# Fitting a nanobody to a Streptomyces ester cyclase

This site on a Streptomyces ester cyclase mixes oily side chains with acids and arginines. A binder has to cover the nonpolar surface while giving nearby charges either a partner or access to water.

Target sequence: MSEQNVERNKRNFRRLQQEVIVGGDTSLVPELMGPQLRILRGGDDSFLLLGGRKVPEGRVITREQFIEMYRATVGAPAVHRRTIKEMHGEDDLVWARWTIEEEHDSDRYGVPPTGRILTIDEVAMVRFDDQGRMIEGWFMRDPVEILDQIGARVTVDPASAE

Starting nanobody: QVQLVESGGGLVQPGGRLRLSCAASGFTFSRYIMQWYRQSPGTERELVAAISPGGGRTDYGDSVKGRFTISRDNAKTTVYLEMNSLKPEDTATYYCSALNWDADYWGRGTQVTVSS

Modelled complex:
């Protein structure tokens, strides 16, 4: 039974990636996402944000907020693909890594759109409820690889390291 | 650089009103959910209001529903919070927040104090 739950959760994560995020079928969100989703972000990219900071306990959004957020971005990039490279599950957790190929079509880290096709690595640990709906996700990207591809430069100032 | 700058906080008597503003820059504002959160000392941050990227959907916390109104002006890249019928329990630091699936931005906050 727990193996069937793990396989269901892995299948549902793949459906969320491919059918909802890539494919735009938001009618699946009530089946694939709990009423609320906790989002945690790994790493520290606060140095790229003026006045912003990561909240250690993460952020909770409703599935309705997710749909509205998604609608604001649907159809904007000419290219958007996600390729799962590995996915493993245990208990109520799924760990996955994937690549994203997408057009840089909007401001990102304060950099205006360049039209370049970005390749982005992302890793996550996601937690599912007993109905196979995602309720928590820890996500991590490398912002430096994104900055490099969009033509931004990160430099180290030794004076600030004192 | 991404910035969210809140303004319009202050001291107000119970039953009074305030209007908060949050000026945003460094990201494509019209693609983000904008939210207001608040936090009192010793408590967790609490969602006050949320507004969809296009402005067509608003959501409110139960304790402020009917008294607060969130709005946005995408041309001015600004989100607002109209606060009416203010109560002492509304005293908090109010934070502007921008969210989409790629990013989680927060402002530094503005203080609202409701006291007689």
């Amino acid at each position: 039974m727990s193996e069937q739950n793990v396989e269901r959760n892995k299948r549902n994560f793949r459906r969320l990636q491919q059918e909802v995020i890539v494919g735009g079928d938001t009618s699946l969100v009530p089946e694939l996402m709990g009423p609320q989703l906790r989002i945690l972000r790994g790493g520290d990219d606060s140095f790229l944000l003026l006045g912003g900071r990561k909240v250690p306990e993460g952020r909770v959004i409703t599935r309705e907020q997710f749909i509205e957020m998604y609608r604001a971005t649907v159809g904007a990039p000419a290219v958007h693909r996600r390729t799962i490279k590995e996915m493993h599950g245990e208990d109520d957790l799924v760990w996955a890594r994937w690549t994203i190929e997408e057009e840089h079509d909007s401001d990102r880290y304060g950099v205006p759109p360049t039209g370049r096709i970005l390749t982005i690595d992302e890793v996550a640990m996601v937690r599912f409820d007993d109905q196979g709906r995602m309720i928590e996700g820890w996500f991590m990207r490398d912002p430096v690889e994104i900055l490099d591809q969009i033509g931004a430069r990160v430099t180290v100032d030794p004076a600030s390291a004192e | 650089q991404v910035q969210l700058v809140e303004s319009g906080g202050g001291l107000v008597q119970p039953g009074g009103r305030l209007r908060l503003s949050c000026a945003a820059s460094g990201f494509t504002f019209s693609r983000y959910i904008m939210q207001w959160y608040r936090q009192s000392p010793g408590t967790e941050r609490e969602l006050v209001a949320a507004i969809s990227p296009g402005g067509g959907r608003t959501d409110y916390g139960d304790s402020v529903k009917g008294r607060f109104t969130i709005s946005r002006d995408n041309a001015k890249t600004t989100v607002y919070l109209e606060m009416n019928s203010l109560k002492p329990e509304d005293t908090a630091t109010y934070y502007c927040s921008a969210l989409n699936w790629d990013a989680d931005y927060w402002g530094r906050g503005t203080q609202v104090t409701v006291s007689s």

Structures and outcomes here are computed: a model's assessment of the interface, not an experiment, decides each verdict. Numbering runs sequentially along each chain and follows no antibody scheme.

Each variant is compared with the reference, the best design so far, and its replacements carry forward only if it becomes the new reference. Replaced residues always belong to the binder, whose binding loops are CDR1, CDR2 and CDR3.

## The loops around target E68, M69 and R59

What happens with T to P at position 28 and S to T at position 52? T28 grazes target D107, and S52 rests against target E68.

Prediction: The pair is deleterious, and the binder cannot be placed with confidence. Proline may restrict CDR1, or threonine's extra methyl may crowd E68.

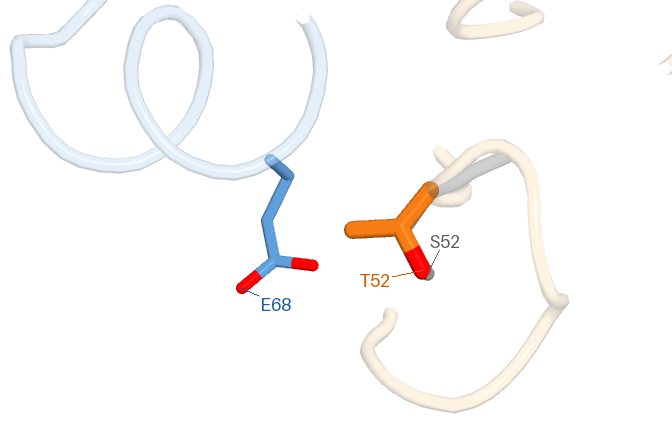
S to T at position 52 beside target E68, overlaid on the reference pose, with the old side chain gray, the new orange and the target blue. Throughout, dashed lines are the polar contacts of just the one model drawn; the text counts only contacts that most of the models share.

How about T to H at position 28, P to F at 53, S to W at 97 and L to K at 99? On the target, T28 brushes D107, P53 meets E68 and A72, S97 hydrogen-bonds to R59, and L99 lies against R59 and I61.

Prediction: The modelled interface deteriorates sharply, leaving no reliable pose. The large rings may not fit, and lysine may repel target R59.

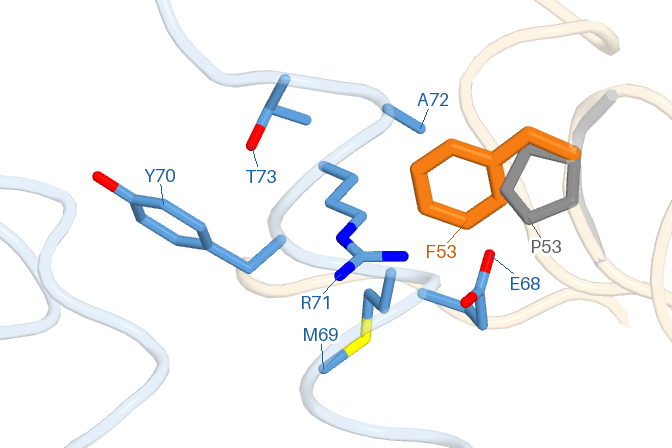
P to F at position 53, overlaid on the reference pose near target E68, M69 and A72.

What follows from F to D at position 27, T to L at 28, R to I at 31 and S to R at 52? F27 and T28 skim target D107, R31 touches target T73 and hydrogen-bonds to S106, and S52 meets target E68.

Prediction: This set is strongly deleterious. Its placement is uncertain, but losing R31's hydrogen bond or crowding position 52 could contribute.

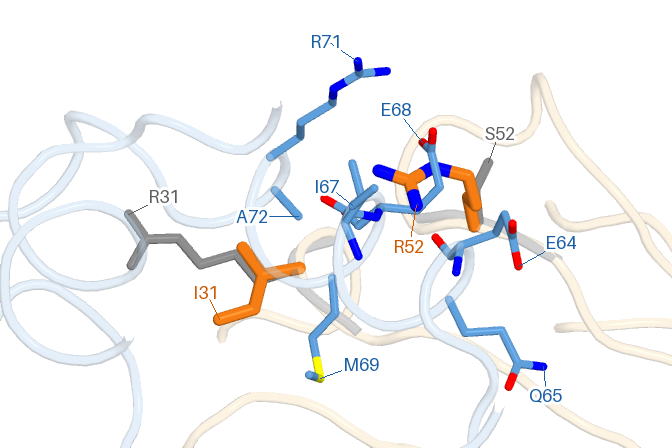
R to I at position 31 and S to R at 52, overlaid on the reference pose near target E68 and A72.

What do L to Q at position 99 and D to A at position 104 do? L99 contacts target R59 and I61, while D104 forms a salt bridge with that arginine.

Prediction: The interface deteriorates, and the model settles on no clear arrangement. Alanine cannot pair with R59's charge, and glutamine probably suits I61 less well than leucine.

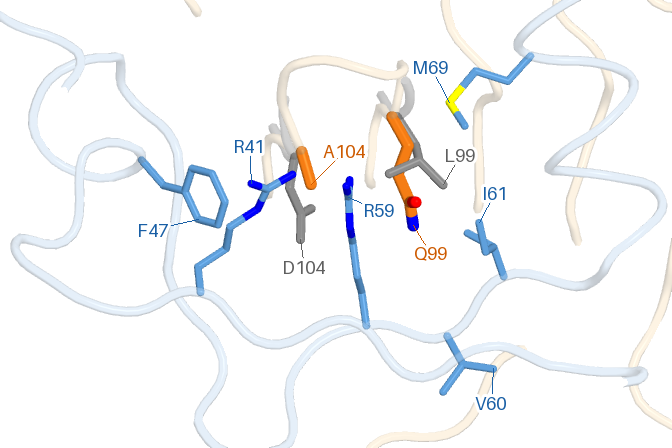
L to Q at position 99 and D to A at 104, with target R41, R59 and I61.

What if the variant has G to N at position 26, R to S at 31, I to K at 33 and P to Y at 53? On the target, G26 grazes G110, R31 reaches T73 and S106, I33 covers Q65 and M69, and P53 meets E68 and A72.

Prediction: The combination is deleterious, with no dependable pose. One possible cost is putting lysine's charge against nonpolar M69.

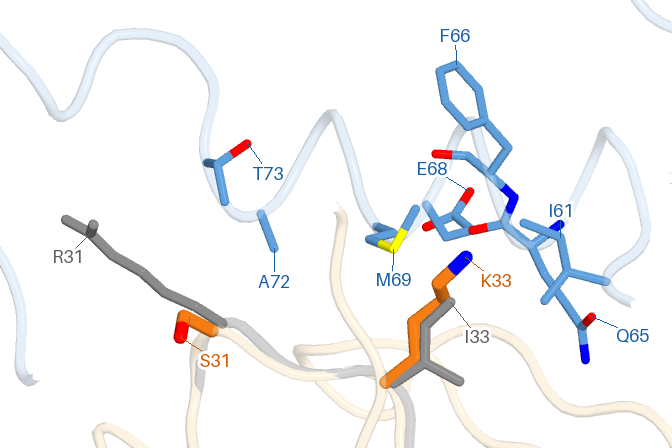
R to S at position 31 and I to K at 33, overlaid on the reference pose near target Q65, M69 and T73.

How do T to Y at position 28, S to G at 30, R to A at 31 and L to D at 99 fare? T28 and S30 lightly touch target D107 and A72, respectively. R31 contacts target T73 and S106, and L99 target R59 and I61.

Prediction: The modelled interface deteriorates and its geometry is unresolved. Aspartate could attract R59, but may be costly to bury beside I61.

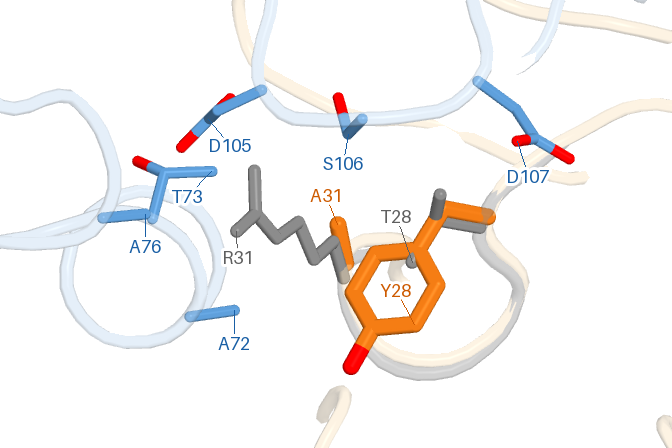
T to Y at position 28 and R to A at 31, overlaid on the reference pose near target T73, S106 and D107.

What about R to L at position 31 with N to M at position 100? R31 touches target T73 and hydrogen-bonds to S106, while N100 leans on target M69.

Prediction: These replacements are deleterious. No trustworthy pose emerges, though losing polar groups may outweigh any added nonpolar contact.

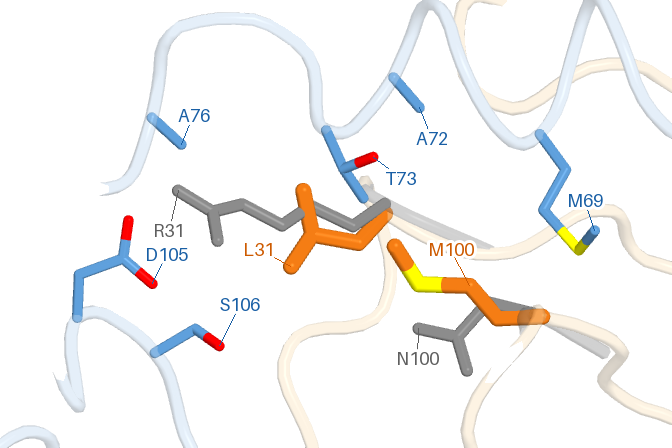
R to L at position 31 and N to M at 100, overlaid on the reference pose near target M69, T73 and S106.

What comes of T to N at position 28, S to R at 52, S to D at 97 and A to S at 103? On the target, T28 skims D107, S52 meets E68, S97 hydrogen-bonds to R59, and A103 brushes R41.

Prediction: The interface deteriorates severely, without a credible placement. The new charges look complementary to E68 and R59, but may not fit where small serines sit.

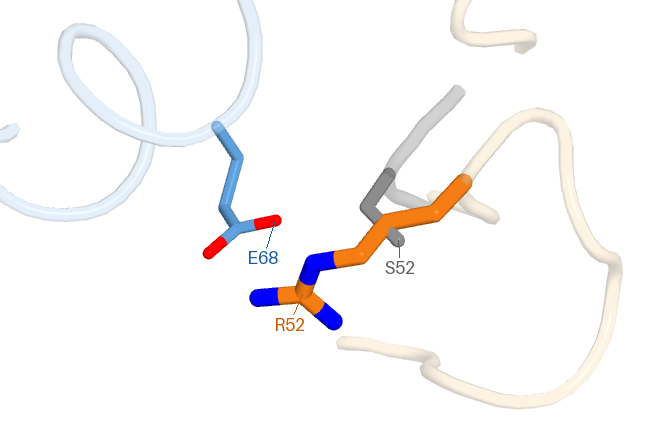
S to R at position 52, with target E68.

## The target's I39 and I61 patch and its neighbours

What happens with I to L at position 33, G to N at 55, L to Y at 99 and D to E at 104? I33 covers target Q65 and M69, and G55 has no steady partner. L99 contacts target R59 and I61, and D104 pairs with R59.

Prediction: The set is beneficial and becomes the reference. L33 keeps the same partners, N55 hydrogen-bonds to target E68, and Y99 extends to target I39 and M69. E104 retains the salt bridge and touches target L49, though it approaches the like-charged target D45. Broader nonpolar coverage and the new hydrogen bond plausibly help, but no single replacement can take the credit.

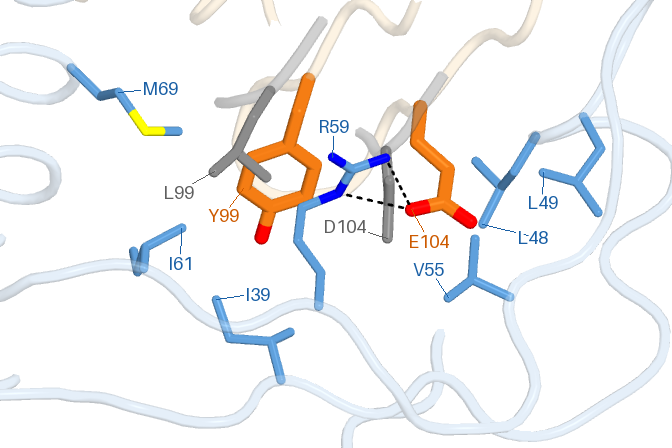
L to Y at position 99 and D to E at 104, with target I39, L49, R59, I61 and M69.

What do N to G at position 55 and Y to L at position 99 do? N55 bonds to target E68, and Y99 spans target I39, R59, I61 and M69.

Prediction: Restoring these starting residues is strongly deleterious, and the pose becomes uncertain. At least one of N55 and Y99 appears important to the reference.

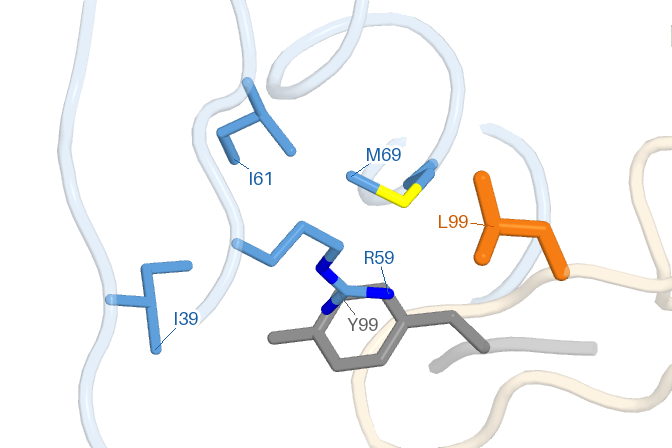
Y to L at position 99, with target I39, R59, I61 and M69.

How about T to K at position 28 and W to I at position 101? In this reference, T28 hydrogen-bonds to target D107, and W101 lies against target F66, M69 and Y70.

Prediction: The pair is roughly neutral, so the reference stands. K28 only grazes target D105 and S106, and I101 keeps just Y70. The contacts do not explain why these losses cost so little.

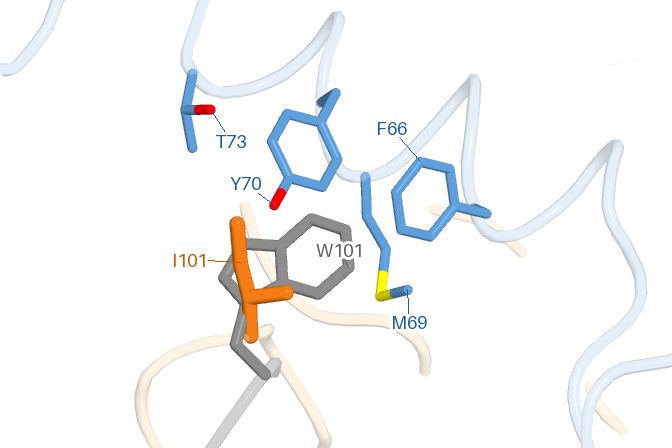
W to I at position 101, with target F66, M69 and Y70.

What follows from L to V at position 33 and Y to F at position 99? L33 touches target Q65 and M69, while Y99 covers target I39, R59, I61 and M69.

Prediction: The modelled interface deteriorates. F99 keeps tyrosine's partners, but V33 loses Q65 and binder W101 loses M69. The shorter valine is a plausible cause, although its effect is not isolated.

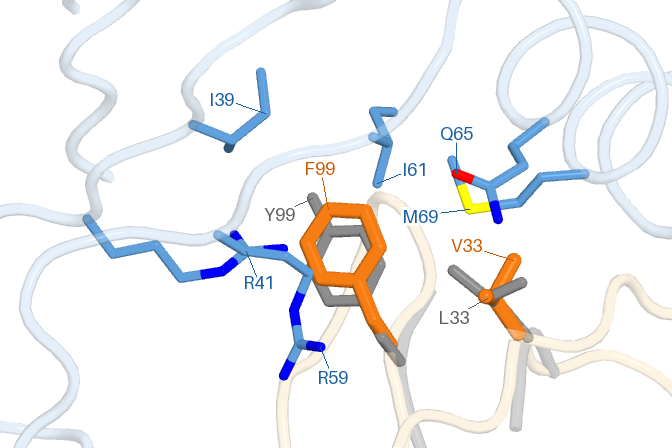
Y to F at position 99 and L to V at 33, with target I39, I61, Q65 and M69.

What if Q to I at position 35 accompanies Y to S at position 99? Q35 hydrogen-bonds to target R59, and Y99 covers that arginine and the adjacent nonpolar patch.

Prediction: The result is strongly deleterious, with no reliable pose. Isoleucine's side chain cannot hydrogen-bond, and serine probably leaves the patch uncovered.

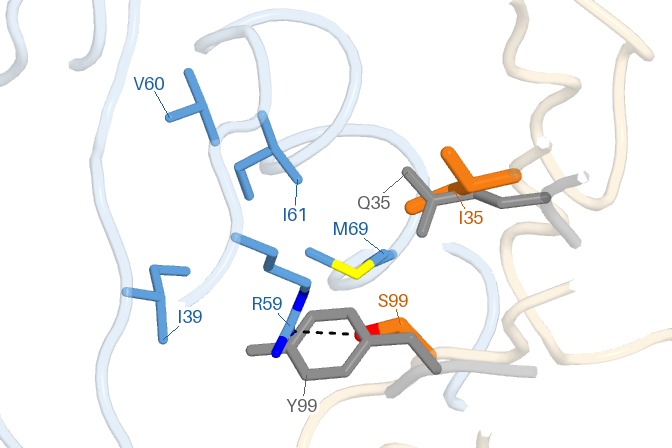
Y to S at position 99 and Q to I at 35, with target I39, R59 and I61.

How do L to I at position 33, R to K at 57, Y to L at 99 and E to D at 104 fare? On the target, L33 meets Q65 and M69, R57 touches E64, Y99 spans the patch, and E104 contacts L49 and pairs with R59.

Prediction: The interface deteriorates greatly. I33 keeps the same partners, while K57 and D104 add salt bridges to target E64 and R41, respectively. However, L99 misses target I39 and I61, and D104 misses L49. Extra charge pairs apparently fail to offset the lost packing.

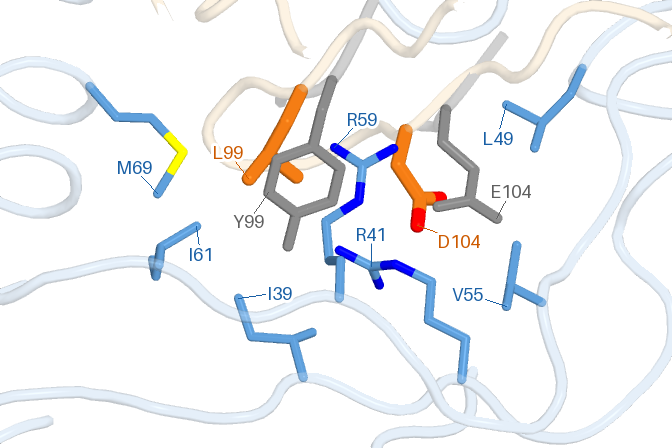
E to D at position 104 and Y to L at 99, with target I39, R41, R59 and I61.

What about W to I at position 101 with E to Y at position 104? W101 contacts target F66, M69 and Y70, while E104 touches target L49 and pairs with R59.

Prediction: This pair is highly deleterious and cannot be placed confidently. Since I101 is tolerated alongside K28, suspicion falls on trading the acid at 104 for a bulky, uncharged ring.

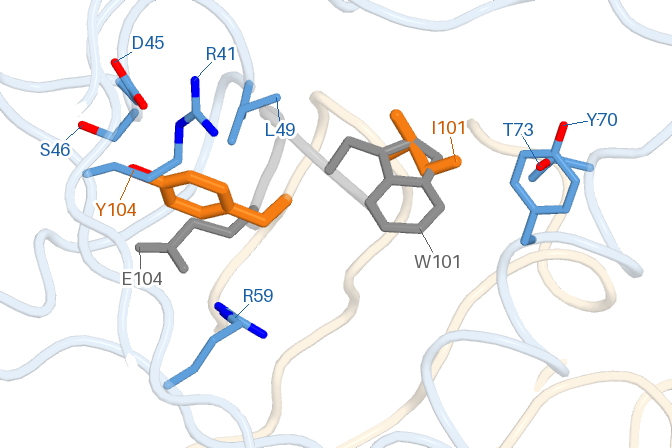
E to Y at position 104 and W to I at 101, with target L49, R59 and Y70.

## The target's E68 helix and D107 loop

What comes of G to R at position 26, Y to I at 32, R to P at 57 and Y to S at 99? G26 and Y32 skim the target's D107 loop, R57 touches target E64, and Y99 covers target I39, R59, I61 and M69.

Prediction: The modelled interface deteriorates. R26, I32 and P57 find no steady partners, and S99 keeps only R59, now with a hydrogen bond. Binder T28 and N55 lose hydrogen bonds to target D107 and E68, so the cost is probably spread across the loops.

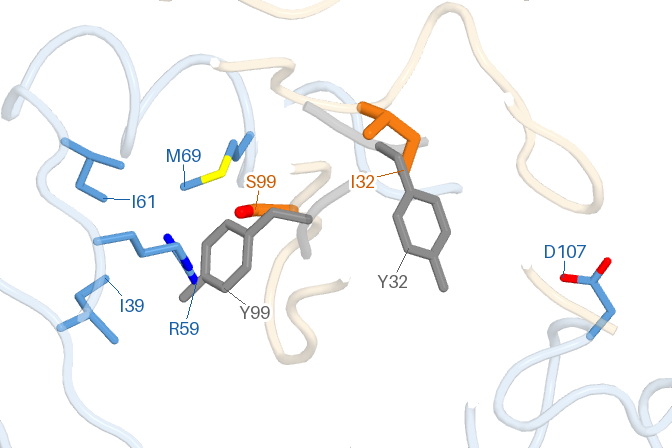
Y to S at position 99 and Y to I at 32, with target R59, I61 and D107.

What happens with G to R at position 26, R to L at 31, P to L at 53 and N to W at 55? G26 brushes target D107 and G110, and R31 grazes target A72, T73, D105 and S106. P53 rests on target M69 and A72, and N55 bonds to target E68.

Prediction: The set is strongly deleterious, and its pose is unclear. Bulkier residues at 53 and 55 may distort CDR2 while sacrificing asparagine's hydrogen bond.

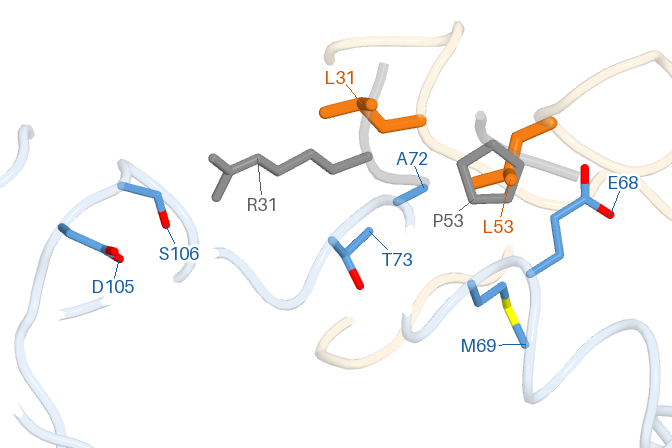
P to L at position 53 and R to L at 31, with target M69, A72 and T73.

What do G to Y at position 54 and Y to F at position 99 do? G54 has no steady target contact, while Y99 lies against target I39, R59, I61 and M69.

Prediction: The modelled interface improves greatly, making this variant the reference. Y54 lies across target E68, R71 and A72, and F99 keeps tyrosine's partners. Binder S52 gains a hydrogen bond to E68, and binder R57 now touches it too. Because F99 also appears in a deleterious variant, the new ring on the helix is the likelier cause, though neither replacement is tested alone.

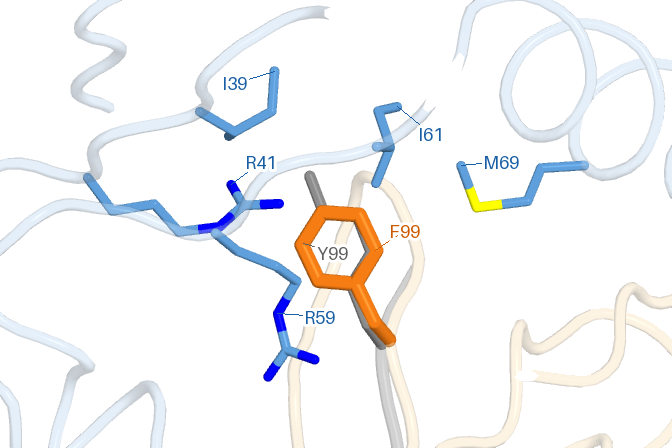
Y to F at position 99, with target I39, R41, R59, I61 and M69.

## The whole interface

The best design carries I to L at position 33, G to Y at 54, G to N at 55, L to F at 99 and D to E at 104. Its interface is confidently modelled and predicted to be far better than the starting one.

Final sequence: QVQLVESGGGLVQPGGRLRLSCAASGFTFSRYLMQWYRQSPGTERELVAAISPYNGRTDYGDSVKGRFTISRDNAKTTVYLEMNSLKPEDTATYYCSAFNWDAEYWGRGTQVTVSS

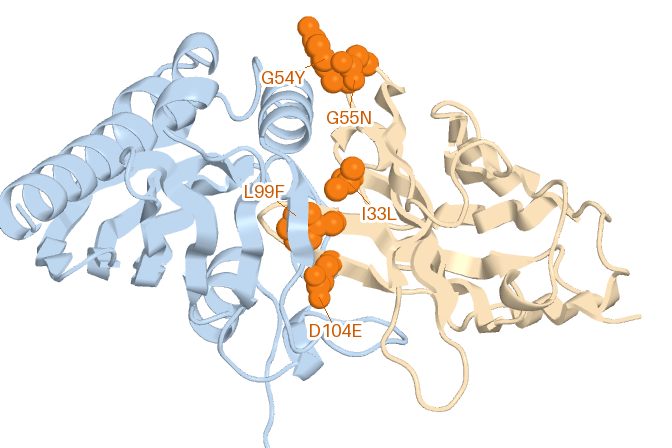
The final complex, with the target pale blue, the binder pale orange and side chains that differ from the start as orange spheres.

The predictions favor an aromatic ring at binder position 99, covering target I39, R59, I61 and M69, with leucine at 33 against target Q65 and M69. Around target R59, they favor an acid at binder position 104 and hydrogen-bonding side chains at 35 and 97. Along the target's E68 helix, the favored binder combines a small S52, a compact P53, an aromatic Y54 and a polar N55.

They disfavor variants that put bulk at 52, 53 or 97, shrink the ring at 99, or remove the acid at 104. Since replacements always come in groups, these preferences are inferences. Overall, the predictions favor covering the nonpolar surface while keeping polar partners for target R59 and E68, rather than simply adding opposite charges.